User: Which surface of the target does this antibody Fv cover? The target is a DUF370 domain-containing protein from Chloroflexota.

Target: MATEFLHVGFSGYVDANSIVAILSPDSAPVRRMIREAEGQNRVVNMTYGRKTKAVIVHSTNHITLVALQPETIVNRWRSQRAEGLASE

Starting Fv: VH: QVQLVQSGAEVKKPGASVKVSCKASGYTLLFSEIHWVRQAPGQRLEWMGWITSLIDLTKYSQKFQGRVTITRDTSASTAYMELSSLRSEDTAVYYCAGVSLGPSSGTYDVYWGQGTLVTVSS VL: DIQMTQSPSTLSASVGDRVTITCRASQSVSNELAWYQQKPGKAPKLLIYDANKLQSGVPSRFSGSGSGTEFTLTISSLQPDDFATYYCQQDYSLTLTFGQGTKVEIK

Backbone model:
């Protein structure tokens, strides 16, 4: 599958093909996962100093922290795919 | 309905190992995390460790570090806890607890297995 | 590890009484504190999470309060089903810990 990058705010891009889940950080279980992943160096922080609003879980067993809501990320991904399909 | 079903009671000699299984059934076959907690007779609940199912991270209580291994077989919807170098003070009921994210932001549910009695005696 | 200390260890009460159990953490756990109920021979049941949020299906007579290092579980009017042991548990640190428990008995 061709590599496809998804914009996740600011200068941040992730490999869209690696995304397993997009989660809100609002619950204790997800916060606990973030803390442990950070302690084991499995976090890519793409919030650029802003509040984490979503956690992207990757098939490579790491997570990306972003300052966009999960829905915003999904909408960008859908729009990007729609543009790709519309090209001749 | 979600259920966690644990393997049956075990009797072990000091120095042996035990491996307790915890199988999810019902609608939700995967949890975001699985915890292992034990309770010796008349004593408090004691957290042993956890595994996240999303990125396969584990963390163990310092007390059990080096003796406990928590693993997961996602194809079988089953988590395992193995405790080695058993001593008489390891006699306890061992519980698994699954944590699933709720439909509303900030909510979650916790489901407990029925417990597995492990008796360590010479 | 963060130490969790409950008081009292045992509490005698009658049906209808207001019951208060306290939990102290050795360092701040913010609001990341849960309360569990356990009856003999049964697995624990989650009552309260994030200090004051009532779990679905738990009666409204249960409430939680506090933050930082001091937390309280309150049962506004004790019912026969509420005689059990109660545990606080912090989930702020990377290693979770439970209090020693508070047994609520019939007076």
């Amino acid at each position: 599958m061709a590599t496809e990058f998804l914009h996740v705010g600011f200068s941040g891009y992730v490999d869209a093909n690696s995304i397993v889940a997009i989660l809100s950080p609002d619950s204790a279980p997800v916060r606990r996962m973030i803390r442990e992943a950070e302690g084991q160096n499995r976090v890519v922080n793409m919030t650029y100093g802003r509040k984490t609003k979503a956690v992207i879980v990757h098939s490579t067993n790491h997570i990306t922290l972003v300052a966009l809501q999960p829905e915003t990320i999904v909408n960008r991904w859908r729009s990007q795919r729609a543009e790709g399909l519309a090209s001749e | 309905q979600v259920q966690l079903v644990q393997s049956g009671a075990e009797v072990k000699k000091p120095g042996a190992s035990v491996k307790v299984s915890c199988k999810a059934s019902g609608y939700t076959l995967l949890f975001s995390e699985i915890h292992w907690v034990r309770q010796a007779p008349g004593q408090r609940l004691e957290w042993m460790g956890w595994i996240t199912s999303l990125i396969d991270l584990t963390k163990y209580s310092q007390k059990f570090q080096g003796r406990v291994t928590i693993t997961r077989d996602t194809s079988a919807s089953t988590a395992y806890m193995e405790l080695s170098s058993l001593r008489s003070e390891d006699t306890a009921v061992y519980y698994c607890a699954g944590v699933s994210l709720g439909p509303s932001s900030g909510t979650y549910d916790v489901y407990w297995g029925q417990g597995t009695l492990v008796t360590v005696s010479s | 590890d963060i130490q969790m200390t409950q008081s009292p260890s045992t509490l005698s009460a009658s049906v209808g009484d207001r019951v208060t159990i306290t939990c102290r953490a050795s360092q701040s756990v913010s609001n990341e504190l849960a309360w569990y109920q356990q009856k003999p021979g049964k697995a624990p049941k989650l009552l309260i999470y994030d200090a004051n949020k009532l779990q679905s299906g738990v009666p409204s007579r249960f409430s939680g309060s506090g933050s930082g290092t001091e937390f309280t579980l309150t049962i506004s009017s004790l019912q026969p089903d509420d005689f059990a042991t109660y545990y606080c548990q912090q989930d702020y640190s990377l290693t979770l810990t439970f209090g020693q428990g508070t047994k609520v008995e019939i007076k």

Model: It covers a helix rich in arginine, around Pro29 to Gln40, and neighbouring strand residues such as Val57 and Ile63. Binder residues carry H: or L: for heavy or light chain, target residues have no prefix, and numbering is sequential along each chain. All structures and outcomes here are computed predictions, not measurements.

User: What does H:Trp50→Asp/L:Tyr92→Trp do?

Model: The modelled interface deteriorates sharply. Originally, H:Trp50 in CDR-H2 lies against Arg32 and Glu36, and L:Tyr92 in CDR-L3 makes a backbone hydrogen bond to Arg35. The variant has no reliable pose. Replacing a broad ring with an acid near Glu36 may be costly, but neither mutation is isolated.

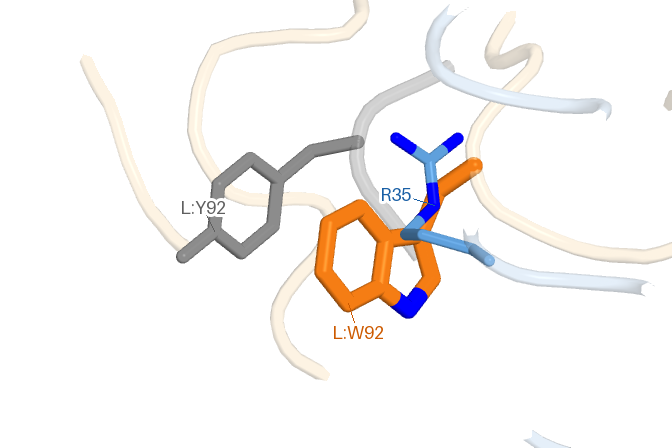
L:Tyr92→Trp beside Arg35, with the old side chain gray, the new one orange and target residues blue. Here and below, any dashes link polar atoms that lie close in one sampled model; the discussion ignores those that don't recur across predictions.

User: And H:Leu57→Trp/L:Asp50→Glu?

Model: Predicted affinity falls steeply, and the pose becomes uncertain. H:Leu57 in CDR-H2 normally nestles among Glu36, Ala37, Gln40 and Arg42, where tryptophan may be too bulky. Lengthening L:Asp50 in CDR-L2 could also disturb its salt bridge with Arg31.

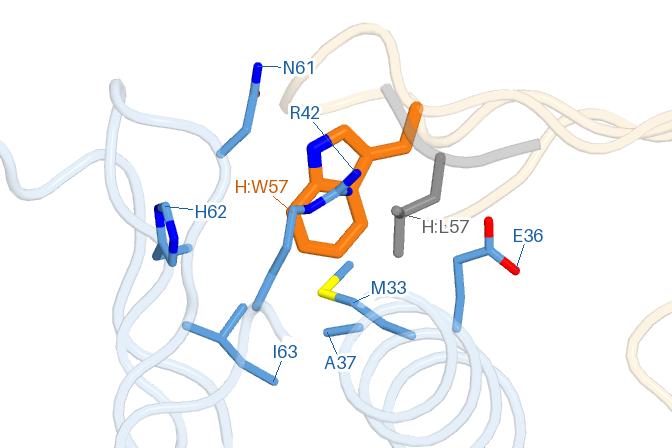
H:Leu57→Trp with Glu36, Ala37 and Arg42.

User: What about L:Asp91→Leu/L:Tyr92→Phe in CDR-L3?

Model: The modelled interaction is essentially unchanged. L:Leu91 packs against Arg32 in place of a salt bridge, and both positions keep their backbone hydrogen bonds to Arg35. The charge and the tyrosine hydroxyl seem dispensable here. The starting design remains the baseline.

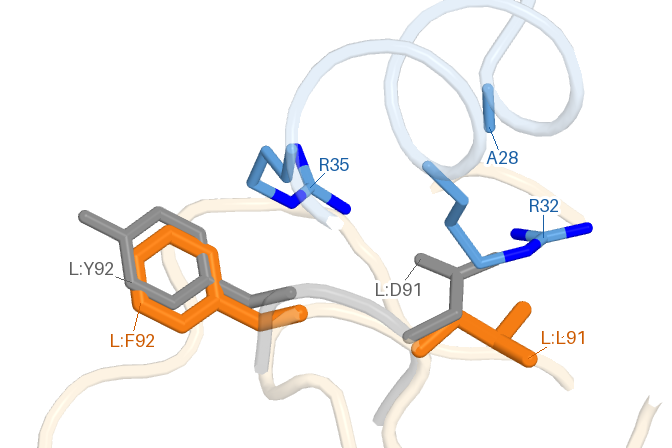
L:Asp91→Leu/L:Tyr92→Phe near Arg32 and Arg35.

User: How does H:Trp50→Glu/H:Ile55→Tyr/L:Tyr92→Glu/L:Leu96→Tyr fare?

Model: It underperforms badly in silico, with no dependable pose. The two acids replace aromatic rings at the helix. Tyrosine may crowd the site where H:Ile55 meets Met33, Asn61 and Ile63, or where L:Leu96 grazes Arg32. Blame cannot be apportioned.

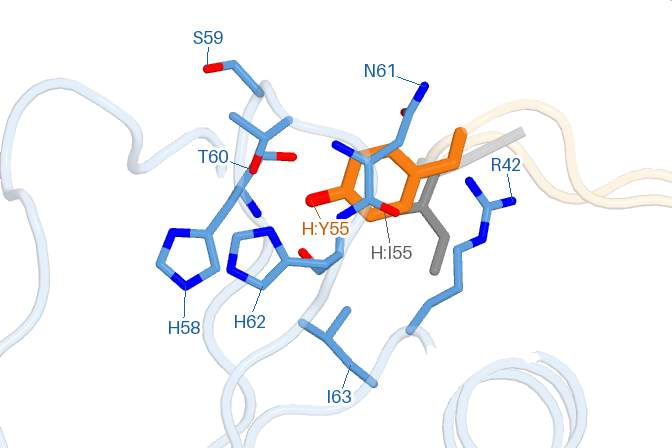
H:Ile55→Tyr, overlaid on the baseline pose, near Arg42, Asn61 and Ile63.

User: And H:Thr52→Ile/H:Gly106→Asp/H:Tyr108→Leu?

Model: The modelled interaction gets weaker, and no trustworthy pose emerges. In the baseline, H:Thr52 brushes Met33, while in CDR-H3 H:Gly106 skirts Asp26 and Ser27, and H:Tyr108 rests on Pro29. An acid near Asp26 or the missing ring could be responsible.

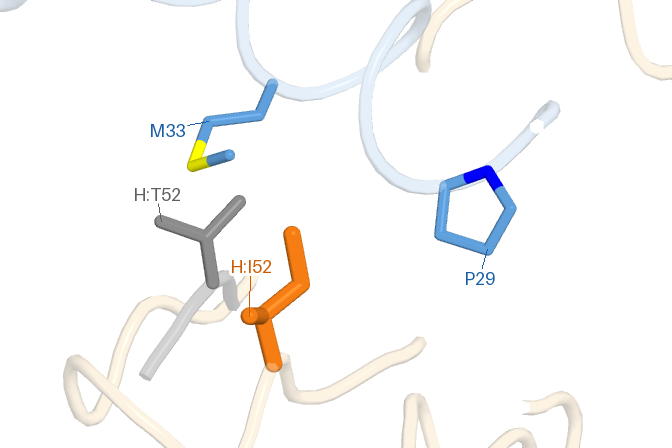
H:Thr52→Ile near Pro29 and Met33.

User: What comes of H:Ile55→Leu/H:Asp56→Phe/H:Leu57→Gly/H:Ser105→Ala?

Model: Predicted affinity holds about level. H:Leu55 keeps isoleucine's packing but not its backbone bond to Arg42. H:Gly57 gives up leucine's contacts, and H:Ala105 loses a hydrogen bond to Asp26. New contacts may compensate, including a backbone bond from H:Phe56 to Asn61 and H:Tyr108 packing on Ala28. The baseline stays.

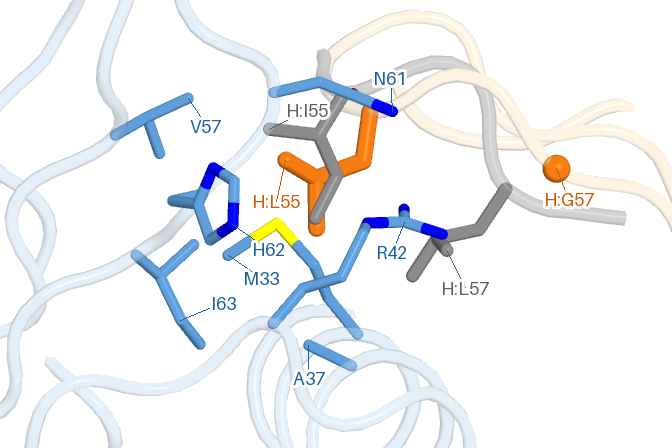
H:Ile55→Leu/H:Leu57→Gly near Met33, Ala37 and Ile63.

User: What about H:Phe31→His/H:Ile55→Leu/L:Asn52→Ser?

Model: The modelled interface improves, making this the baseline. H:Leu55 retains Met33, Asn61, Ile63 and the Arg42 backbone bond, and also reaches Val57. Nearby, H:Lys59 gains a salt bridge to Glu36, though contacts with Gln40 disappear. Leucine's branching may suit this hydrophobic patch, but the other two mutations, both without steady contacts, could contribute indirectly.

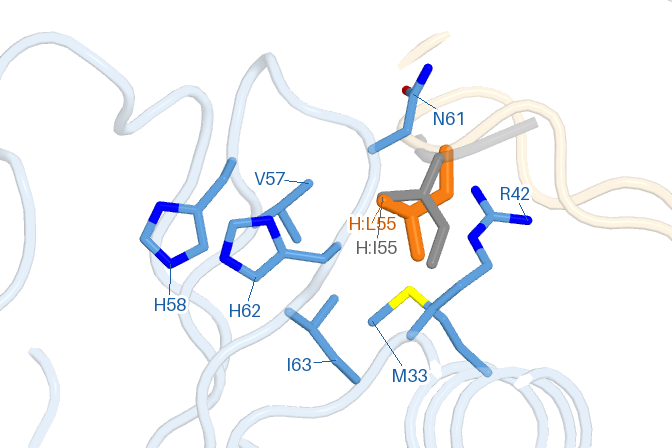
H:Ile55→Leu among Met33, Val57, Asn61 and Ile63.

User: And H:Leu57→His/H:Leu101→Phe/H:Gly102→Arg/L:Ser93→Leu?

Model: Predicted affinity drops a long way, leaving no credible pose. H:Leu57 had packed along the helix and H:Leu101 against Pro29 and Val30, and rigid rings may fit these sites poorly. The other mutations add bulk at H:Gly102, which had no steady contact, and L:Ser93, at the fringe of Arg32 and Arg35.

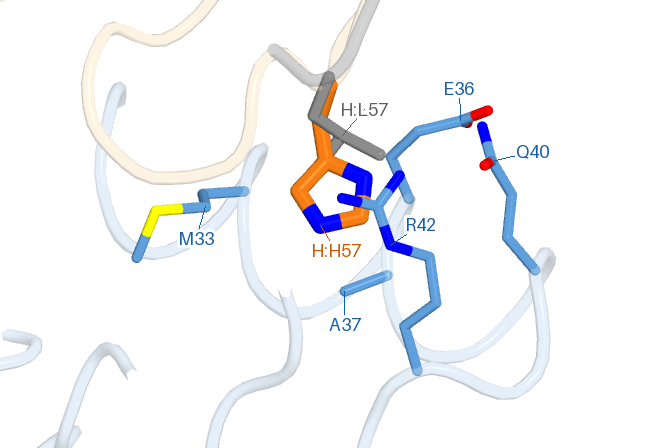
H:Leu57→His, overlaid on the baseline pose, near Glu36, Ala37 and Arg42.

User: What does H:Thr52→Asn/H:Pro103→Leu do?

Model: It outperforms the baseline in silico and replaces it. H:Asn52 packs on Met33 as threonine does by this stage, and H:Leu103 only grazes Ser24, while H:Leu54 loses Ala21 and L:Leu94 loses Glu36. The contacts do not explain the gain; removing proline might let CDR-H3 settle differently.

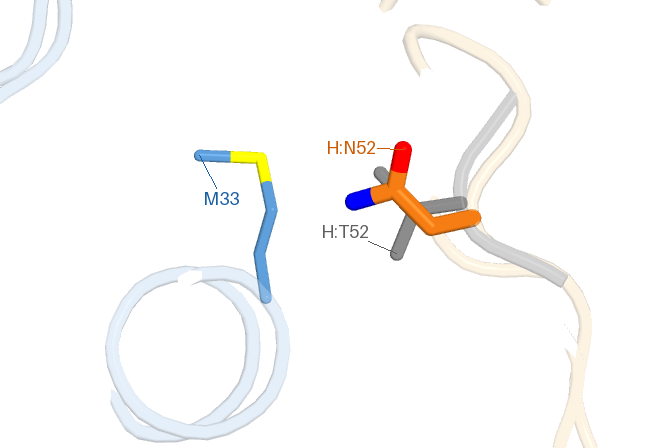
H:Thr52→Asn beside Met33.

User: How about H:Thr107→Asp/L:Val29→Ile/L:Glu32→Val?

Model: The modelled interaction barely shifts, so none is kept. In CDR-L1, valine gives up the salt bridge from L:Glu32 to Arg31, while L:Asp91 forms one with Arg32, perhaps compensating. The other two positions make no lasting contact before or after.

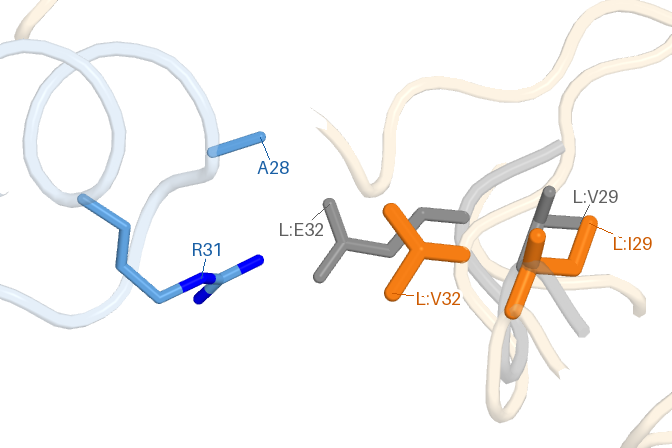
L:Glu32→Val/L:Val29→Ile near Ala28 and Arg31.

User: And H:Gly102→Arg/L:Glu32→Val?

Model: The modelled interface deteriorates. The same exchange of salt bridges occurs, H:Leu57 trades Met33 for Gln40, and H:Arg102 finds no partner where glycine brushed Leu23. Since the previous round tolerates the valine, suspicion falls on arginine, which may restrict the loop or be repelled by the basic helix.

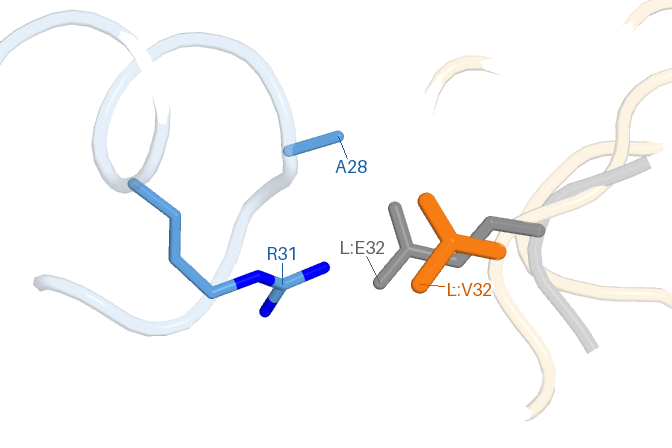
L:Glu32→Val beside Ala28 and Arg31.

User: What happens with L:Leu94→Phe/L:Leu96→Thr?

Model: The modelled interaction gets much weaker. Both CDR-L3 leucines had pressed against Arg32. L:Phe94 keeps that contact but swaps Arg35 for Glu36, and L:Thr96 loses touch. The heavy chain also sheds packing on Pro29, Met33 and Val57, despite gains at L:Glu32. The leucine pair probably helps seat the helix for both chains.

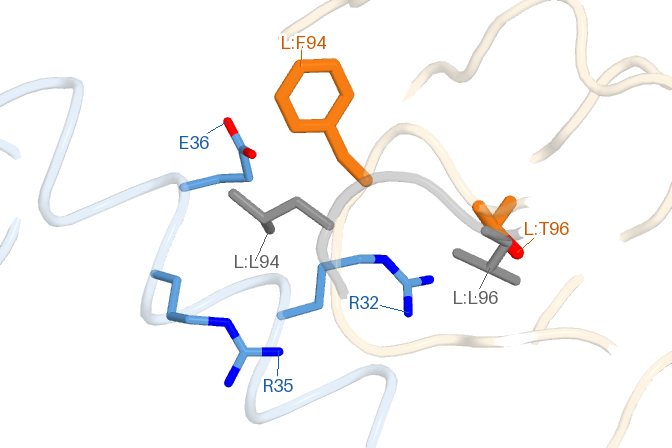
L:Leu94→Phe/L:Leu96→Thr around Arg32, Arg35 and Glu36.

User: And L:Val29→Ile/L:Asp91→Glu?

Model: Predicted affinity is much the same, and the baseline stands. The longer L:Glu91 only skims Ala28, Arg32 and Arg35, without aspartate's backbone bond to Arg32, and L:Ile29 stays clear of the target. Position L:91 again looks tolerant.

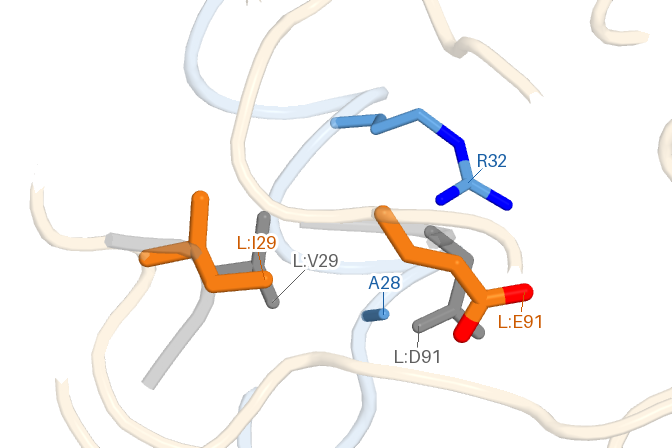
L:Asp91→Glu/L:Val29→Ile near Ala28 and Arg32.

User: What about H:Ser53→Thr/L:Val29→Ile/L:Glu32→Val/L:Asp91→Glu?

Model: Predicted affinity rises, and all four enter the baseline. L:Glu91 keeps the backbone bond to Arg32, L:Val32 forfeits the Arg31 salt bridge, and neither H:Thr53 nor L:Ile29 makes steady contact. The light-chain mutations have each appeared in neutral rounds, so the gain may come from H:Thr53 shaping CDR-H2 or from the combination. The contacts cannot decide.

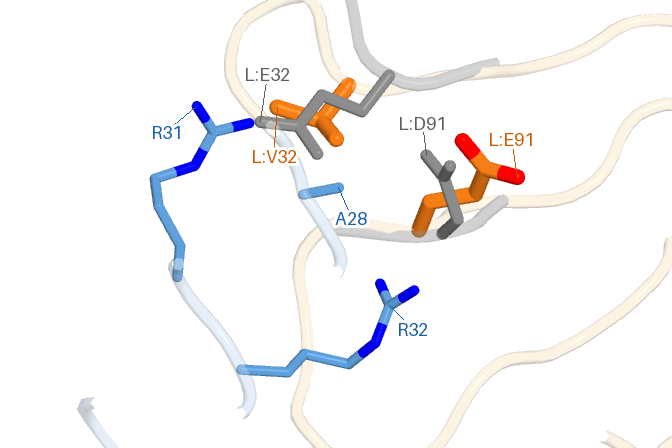
L:Asp91→Glu/L:Glu32→Val near Ala28, Arg31 and Arg32.

User: And H:Glu33→Asp/H:Leu54→Tyr/H:Val99→Thr/L:Tyr92→Phe?

Model: This underperforms heavily in silico, with no convincing pose. H:Glu33 in CDR-H1 had touched Pro29 and formed a salt bridge with Arg32, which shorter aspartate may not reach. Tyrosine could crowd Val57, and threonine adds polarity where H:Val99 met Pro29. L:Phe92, tolerated earlier, is the least likely cause.

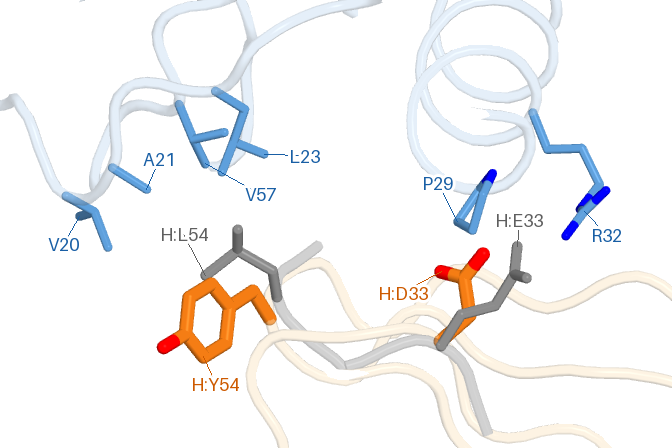
H:Glu33→Asp/H:Leu54→Tyr, overlaid on the baseline pose, near Pro29, Arg32 and Val57.

User: Which design comes out best, and what does this target want?

Model: The best carries H:Phe31→His/H:Thr52→Asn/H:Ser53→Thr/H:Ile55→Leu/H:Pro103→Leu and L:Val29→Ile/L:Glu32→Val/L:Asn52→Ser/L:Asp91→Glu. Its modelled interface is confident and greatly improved over the start.

Final Fv: VH: QVQLVQSGAEVKKPGASVKVSCKASGYTLLHSEIHWVRQAPGQRLEWMGWINTLLDLTKYSQKFQGRVTITRDTSASTAYMELSSLRSEDTAVYYCAGVSLGLSSGTYDVYWGQGTLVTVSS VL: DIQMTQSPSTLSASVGDRVTITCRASQSISNVLAWYQQKPGKAPKLLIYDASKLQSGVPSRFSGSGSGTEFTLTISSLQPDDFATYYCQQEYSLTLTFGQGTKVEIK

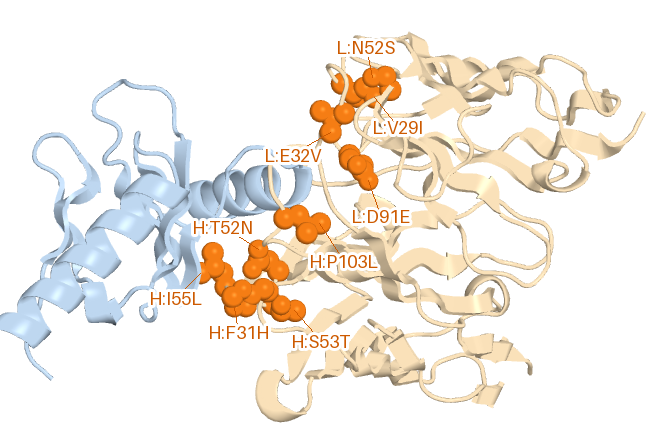
The final complex, with the target pale blue, the binder pale orange and mutated side chains as orange spheres.

The predictions favor enclosing Arg32 with an acid at H:33, tryptophan at H:50 and leucines at L:94 and L:96, so that both its charged tip and its hydrocarbon stem have partners. They favor aliphatic side chains at H:54, H:55 and H:57 over Val57, Ile63, Met33 and Ala37, and at H:99 and H:101 over Pro29. H:Lys59 complements Glu36, and L:91 and L:92 supply backbone bonds to the helix. Acids at L:32 and L:91 appear optional.

Changes to avoid, with the caveat that each comes only in combination, are acids at H:50, rings replacing the aliphatic contact residues, arginine at H:102, a shorter acid at H:33 and disruption of the CDR-L3 leucine pair.